Tuning a minibinder against a YbaB/EbfC family protein

The starting design is a 71-residue minibinder that sits against a YbaB/EbfC family nucleoid-associated protein from Glycomyces. It pairs a strand with one of the target's strands, while two helices and a loop cover the neighboring surface. Every structure and change in binding described here is predicted, not measured.

Target sequence: MDQDPTADMQRKAGEIQRLAAEAEGEAVSEDGAVRVVTGAGGNVKVLDLRMNAFTMSGVELGEAIVETIRAAEHRVQADLSAEMSRIMGLPFDDDAFSGGMPRIDPDTEV

Starting binder: SPLLSPEGMERLRRDRLRELLLRFIEKIFGEDDDVQVPGVEINTNADALGSKEQKRRYKRPISAALTYALQ

Predicted complex (target, then binder):
Amino acid sequence: MDQDPTADMQRKAGEIQRLAAEAEGEAVSEDGAVRVVTGAGGNVKVLDLRMNAFTMSGVELGEAIVETIRAAEHRVQADLSAEMSRIMGLPFDDDAFSGGMPRIDPDTEV
Amino acid sequence: SPLLSPEGMERLRRDRLRELLLRFIEKIFGEDDDVQVPGVEINTNADALGSKEQKRRYKRPISAALTYALQ
């Protein structure tokens, strides 16, 4: 579509801002005992402790909670990164050297 | 200002998460039902533990684990 490049970039920026504000990541521990939903900033939105959580020791449960939060954060950040790449049409972040590329692609050079 | 560095910002986030999780644990397992955790949905069947004694036995070890993991 032949749109004004400035307007297109503004639309994409607005879409990315909305995505980041609305992004959530969910994770569940191995046995389903702990479920966490976080936002993109790592803020916890939901904490579910199910009945089988209480078959663990308190130490085990505390560790599971932290691990599940970290998994949810990882998922929301990965999902957000993928959506931002889709919106921008690039698999690659403009920020040179900063490690914006998810991995080195040894295939063809550009 | 003591929180401008990246290390200071990361410590602030960690401390805030630790305080939030300790409030979760107090709300779920503690005797003070008036603890508020604004902006978070907490779902649990901790009442199935049956007694305040059982809840208390979970509270301290979980709180210690959360404190250690988020230092």
């Amino acid at each position: 579509m032949d749109q004004d490049p400035t307007a297109d970039m503004q639309r994409k920026a607005g879409e990315i801002q909305r995505l980041a504000a609305e992004a959530e990541g969910e994770a569940v521990s191995e046995d389903g005992a702990v479920r966490v939903v976080t936002g993109a900033g790592g803020n916890v939105k939901v904490l579910d402790l199910r009945m089988n959580a209480f078959t663990m020791s308190g130490v085990e449960l505390g560790e599971a909670i932290v691990e599940t939060i970290r998994a949810a954060e990882h998922r929301v950040q990965a999902d957000l990164s993928a959506e931002m790449s889709r919106i921008m049409g690039l698999p690659f972040d403009d920020d040179a050297f900063s490690g914006g590329m998810p991995r080195i692609d040894p295939d063809t050079e550009v | 200002s003591p929180l401008l560095s990246p290390e200071g910002m990361e410590r602030l986030r960690r401390d805030r998460l630790r305080e939030l999780l300790l409030r979760f644990i107090e709300k779920i397992f503690g005797e003070d039902d008036d603890v508020q955790v604004p902006g978070v949905e907490i779902n649990t069947n901790a009442d199935a533990l049956g007694s305040k004694e059982q809840k208390r036995r979970y509270k301290r070890p979980i709180s210690a684990a959360l404190t250690y993991a988020l230092q």

Binder E41 and N43 make backbone hydrogen bonds with target K45, L47 and L49. The loop that follows covers target M51 and F54, and the binder's second helix lies along the target helix running from G58 to R70. All mutations are in the binder, and each round is compared with the baseline, the best design so far.

Round 1 sets L66I against the starting design, and predicted binding favors the variant by a wide margin. In the second helix, leucine touches target G62 and I65, whereas isoleucine touches target G62 and V66. In the first helix, binder L17 now reaches target I69, and binder L21 reaches target I65. Branching closer to the backbone may let both helices settle better. L66I joins the baseline.

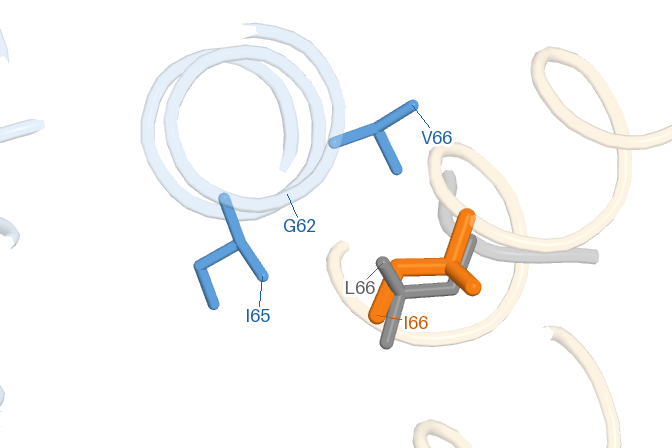
L66I beside target G62, I65 and V66, with the old side chain in gray, the new one in orange and target residues in blue. Throughout, dashed lines are the polar contacts of just the one model drawn; a bond that most other predictions lack is treated as absent in the text.

Following L21F/V40W in round 2, the modelled complex is much less stable. Binder F21 keeps leucine's partners, target I65 and I69, and W40 on the strand adds a hydrogen bond to the backbone of target V44. However, binder L17 loses target I69, and binder L70 loses target V66. The added bulk may lever the helices away, though neither mutation can be singled out.

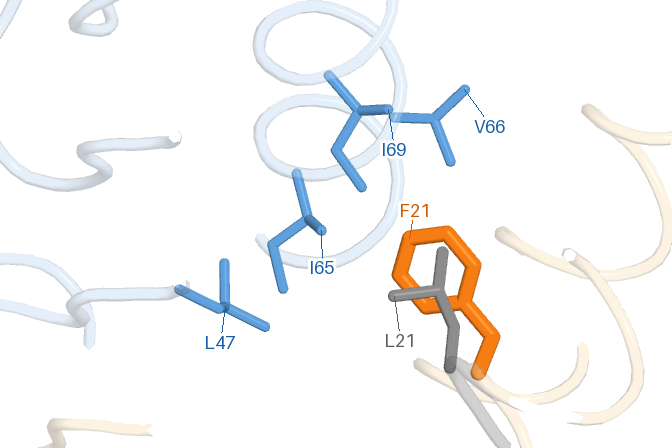
L21F with target L47, I65, V66 and I69.

Round 3 tries L70P, and computed affinity turns out far lower. The leucine rests on target V66, but with proline the binder has no reliable placement. Proline lacks both leucine's reach and a backbone hydrogen-bond donor, so it may unsettle the end of the second helix.

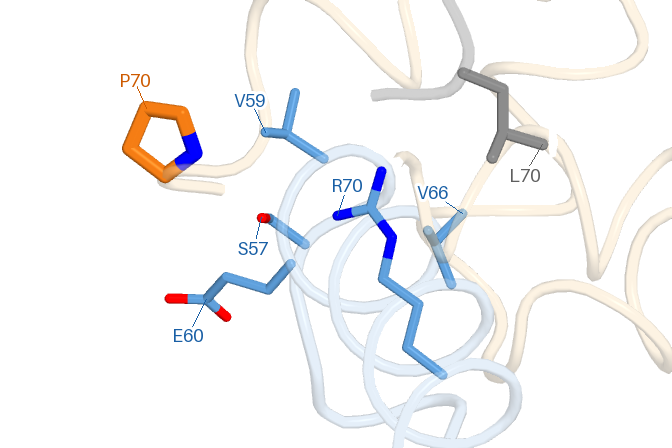
L70P, overlaid on the baseline's pose, with target S57, V59, E60, V66 and R70.

In round 4, calculations indicate that L20P/N45A strongly disfavors complex formation. In the loop, A45 keeps target M51, adds target R50 and F54, and bonds to the backbone of target L49. Yet P20 gives up leucine's contact with target V44, and binder L21, V40 and E41 also lose packing. A proline distorting the first helix is a plausible cause, but it is not tested alone.

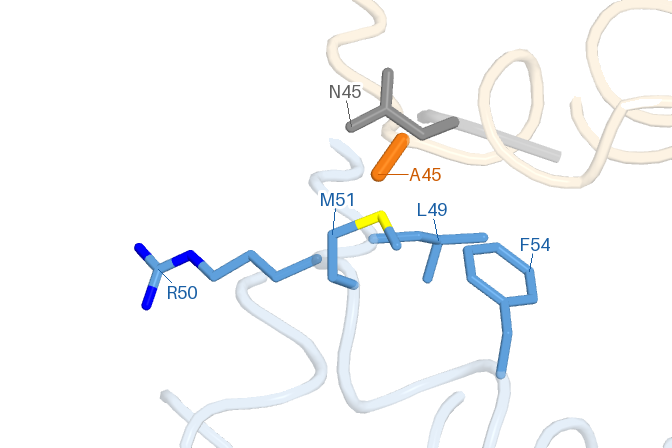
N45A with target L49, R50, M51 and F54.

With N43I in round 5, affinity is expected to stay about where it is. Isoleucine loses asparagine's hydrogen bond to target D48 but still leans on that residue, and the backbone bonds to target L47 and L49 persist. Those backbone bonds seem to matter more than the side chain. The baseline stays.

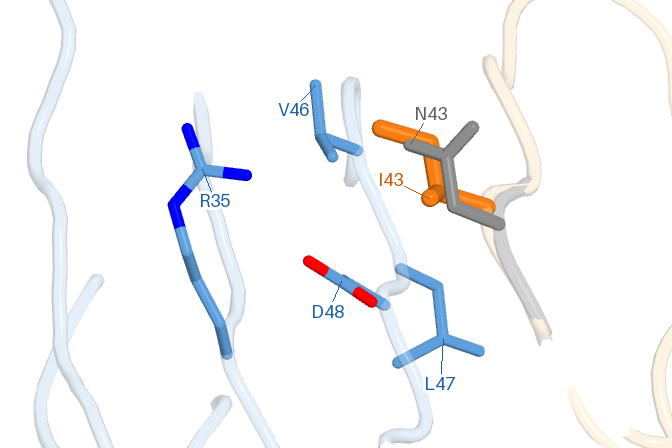
N43I with target R35, V46, L47 and D48.

Round 6 compares E41K/I66S with the baseline, and the baseline has a large advantage in predicted binding. Beforehand, binder E41 pairs with the target strand and touches its V46, while binder I66 meets target G62 and V66. The variant cannot be placed with confidence. Reversing a charge, or trading a hydrophobic side chain for a small polar one, could each be responsible.

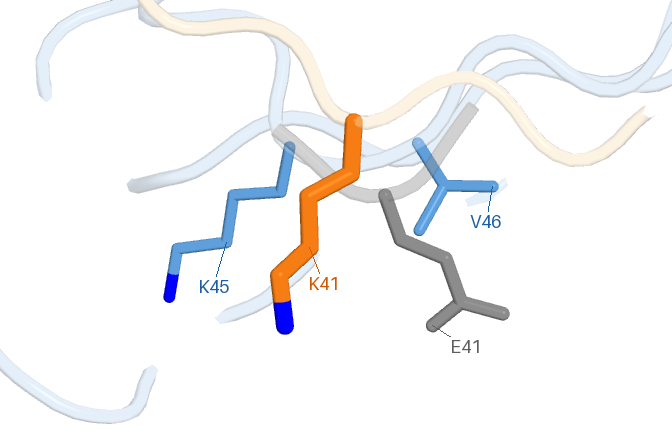
E41K with target K45 and V46.

After G50L/P61D in round 7, the modelled complex is more stable. Glycine has no lasting contact, whereas L50 reaches target F54 from the loop. Binder A46 also gains that ring, and binder L49 replaces A48 against target M51. D61 sits on target G58 as proline does, although binder I66 loses its contacts. Better burial of the ring and a more regular second helix could both contribute. Both mutations are carried forward.

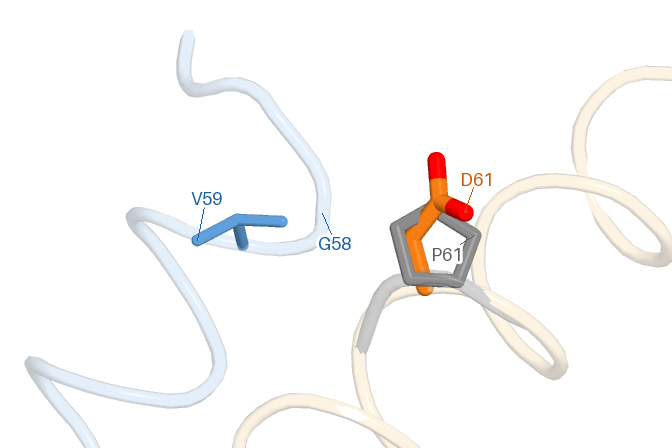
P61D with target G58 and V59.

Round 8 brings F24I/N43I, and computed affinity comes out higher. In the first helix, F24 lies against target V44 and L47, while the smaller I24 only grazes the latter. I43 preserves the strand pairing. N43I was neutral on an earlier baseline, which points toward F24I or the combination, but the contacts do not explain the gain. Both enter the baseline.

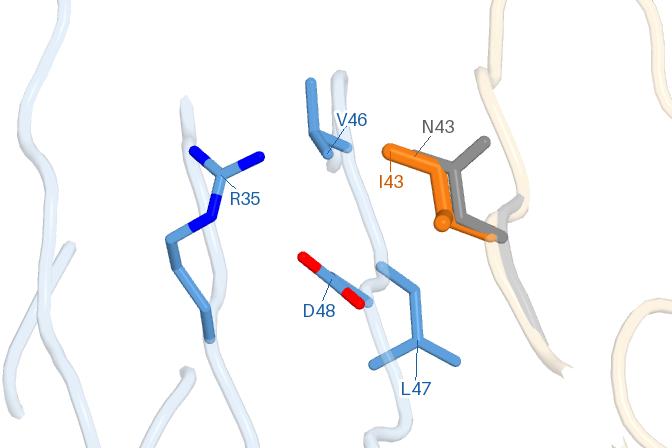
N43I beside target R35, V46, L47 and D48.

For round 9, calculations indicate that D15R/T44S is roughly neutral toward complex formation. Position 15 in the first helix makes no lasting contact with either charge. In the loop, serine brushes target L49 and F54 just as threonine does. Binder F29 picks up target L49 to no evident benefit, and the baseline stands.

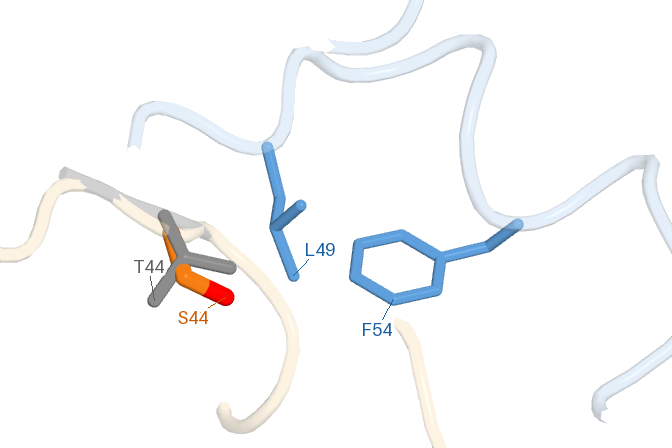
T44S with target L49 and F54.

Given N45D/L49F in round 10, affinity is predicted to hold about steady. Binder position 45 loses a faint contact with target M51, and F49 keeps target M51 but lets go of target F54. A new hydrogen bond from binder T44 to the backbone of target L49 may offset these losses. Neither mutation is kept.

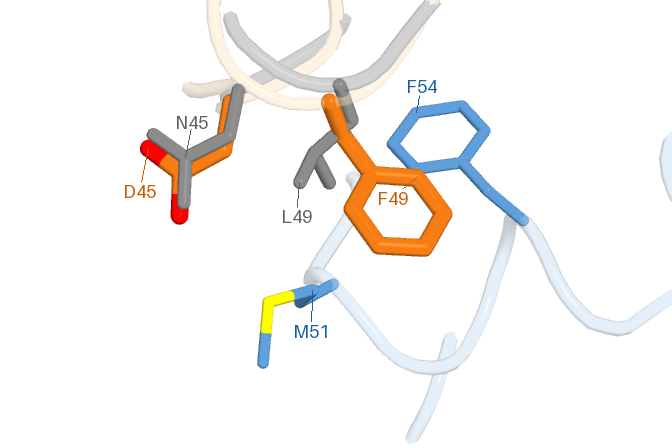
L49F and N45D with target M51 and F54.

Round 11 puts R13H/L49K against the baseline, and predicted binding is about a tie. In the first helix, R13 forms a salt bridge with target D105 but lies against the like-charged target R103. Histidine instead touches target G42 and hydrogen-bonds to target E73, perhaps an even trade. K49 retains target F54, plausibly through its hydrocarbon stem, and loses target M51. The baseline is unchanged.

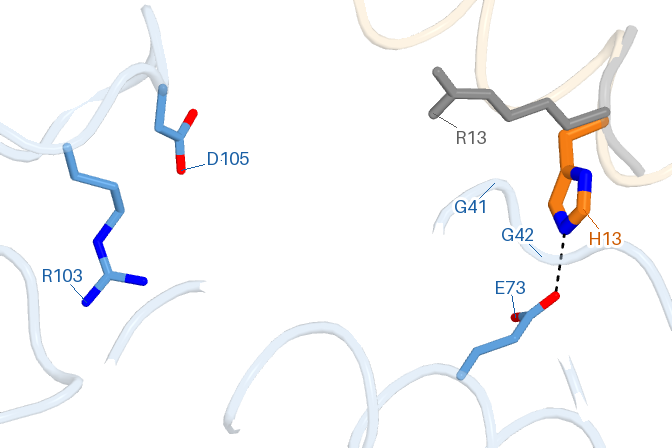
R13H with target G41, G42, E73, R103 and D105.

Following R16Y in round 12, the modelled complex is about equally stable. Neither arginine nor tyrosine holds a contact with the target from this spot in the first helix, which probably explains why such different chemistry matters so little. The mutation is left behind.

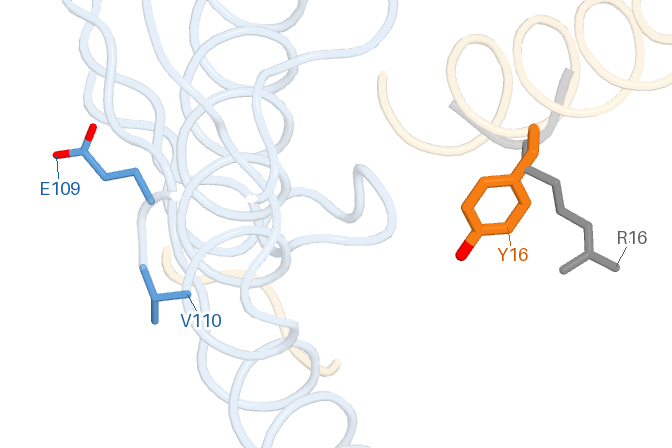
R16Y with target E109 and V110.

Round 13 tries I43H/L49V, and computed affinity is essentially unchanged. Histidine makes the same backbone bonds to target L47 and L49 as isoleucine and asparagine do. Valine, though shorter than leucine, still spans target M51 and F54. With both roles apparently preserved, the baseline stays.

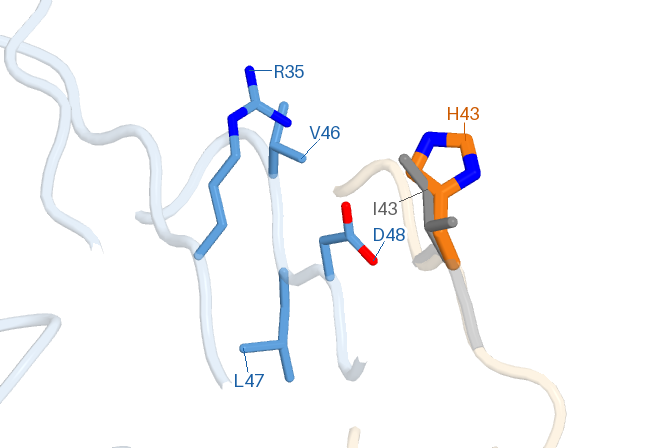
I43H with target R35, V46, L47 and D48.

In round 14, calculations find L12F/L20R about neutral toward complex formation. Both sit in the first helix, where position 12 has no regular target partner before or after. R20 exchanges leucine's packing against target V44 for a hydrogen bond to its backbone. Binder V40 gains target K45 and V46 while binder L21 loses target I65, so the changes may cancel. Neither is kept.

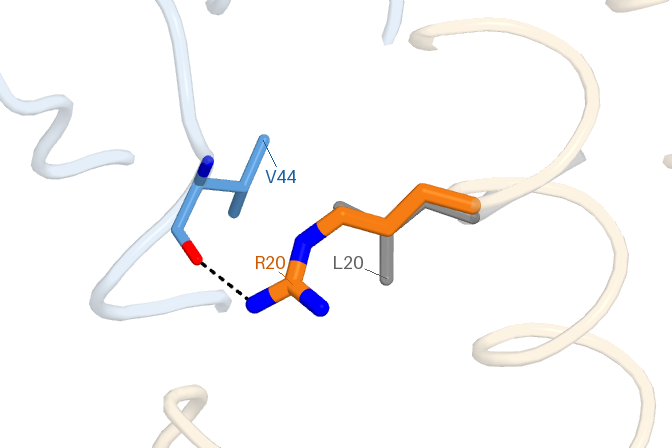
L20R with target V44.

With D61N/A65I in round 15, affinity is expected to remain much the same. N61 sits on target G58 like aspartate, suggesting that the negative charge is dispensable. A turn further along the helix, isoleucine adds target E63 to alanine's partners, target V59 and G62. Meanwhile, binder L21 loses target I65 and binder L70 loses target V66. The baseline holds.

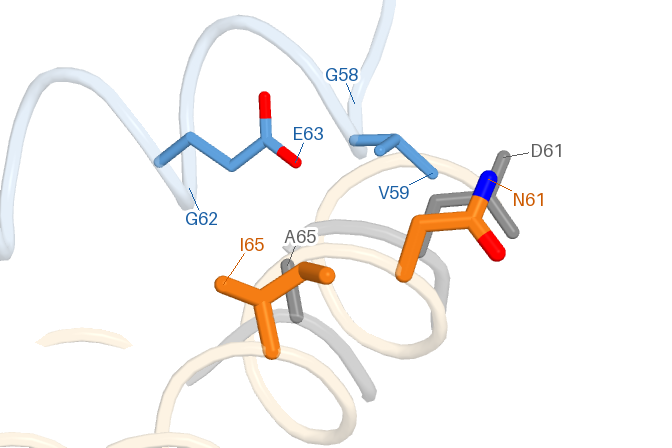
A65I and D61N with target G58, V59, G62 and E63.

Round 16 weighs V40M/A46F against the baseline, and predicted binding favors the baseline. M40 extends beyond target V44 to K45 and L47, and F46 beyond target F54 to R50 and M51. Binder L49, however, loses target F54. The larger side chains touch more of the target but may crowd the strand and loop.

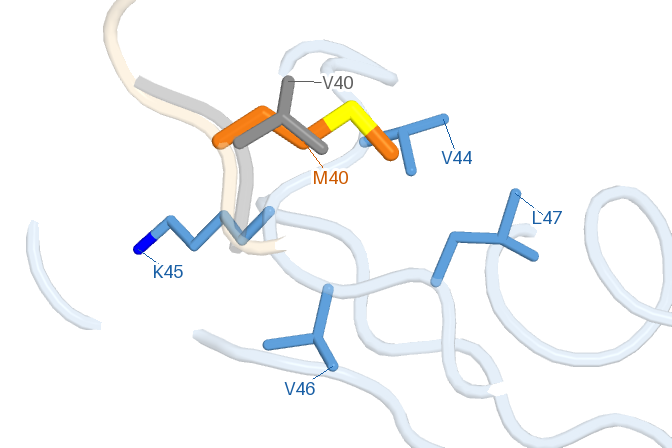
V40M with target V44, K45, V46 and L47.

After I62A in round 17, the modelled complex is about as stable as before. Isoleucine in the second helix presses on target G58, L61 and G62, a surface that alanine only skims. Binder F29 gains target L61 and binder I66 regains target G62, which may compensate. The mutation is not kept.

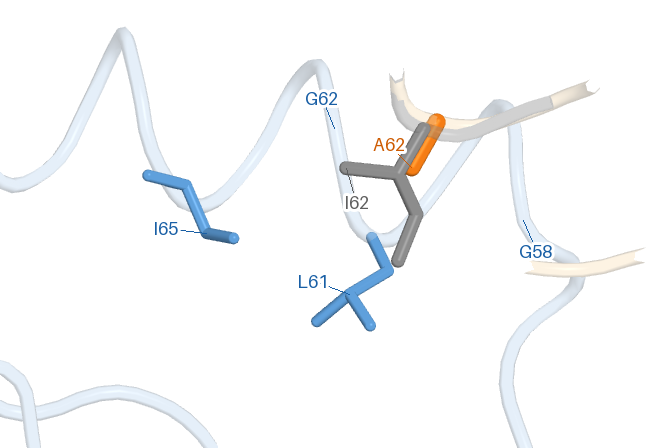
I62A with target G58, L61, G62 and I65.

The best design overall comes from round 8 and carries F24I/N43I/G50L/P61D/L66I. It is predicted to bind far better than the start, with a confidently modelled interface.

Final binder: SPLLSPEGMERLRRDRLRELLLRIIEKIFGEDDDVQVPGVEIITNADALLSKEQKRRYKRDISAAITYALQ

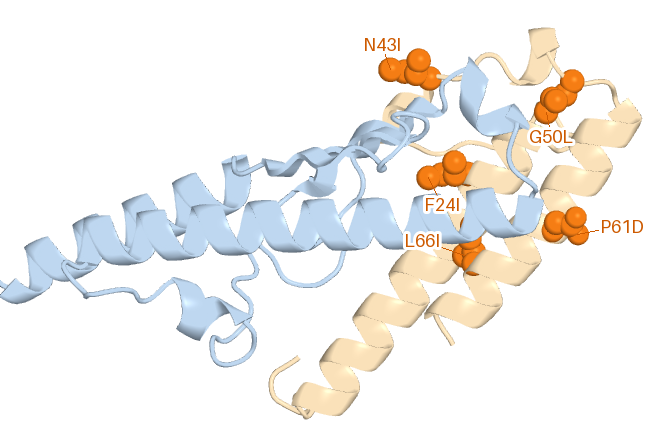
The final complex, with the target in pale blue, the binder in pale orange and side chains that differ from the start as orange spheres.

Against this target, the predictions favor a paired strand flanked by hydrophobic packing. Binder positions 41 and 43 supply backbone bonds to target K45, L47 and L49, with asparagine, isoleucine or histidine all tolerated at 43. Binder F29, A46, L49, L50 and Y58 surround target F54 with mostly nonpolar side chains, and the tyrosine also hydrogen-bonds to the target backbone. Position 49 accepts several substitutes.

On the helices, the predictions favor aliphatic side chains of moderate size: binder L17 and L21 against target I69, binder L70 against target V66, and isoleucine over leucine at 66, the clearest single gain. They disfavor proline at 70. Proline at 20, larger residues at 21, 40 or 46, lysine at 41 and serine at 66 also deserve caution, although each appears only within a losing pair. Across the series, fit seems to count for more than added bulk.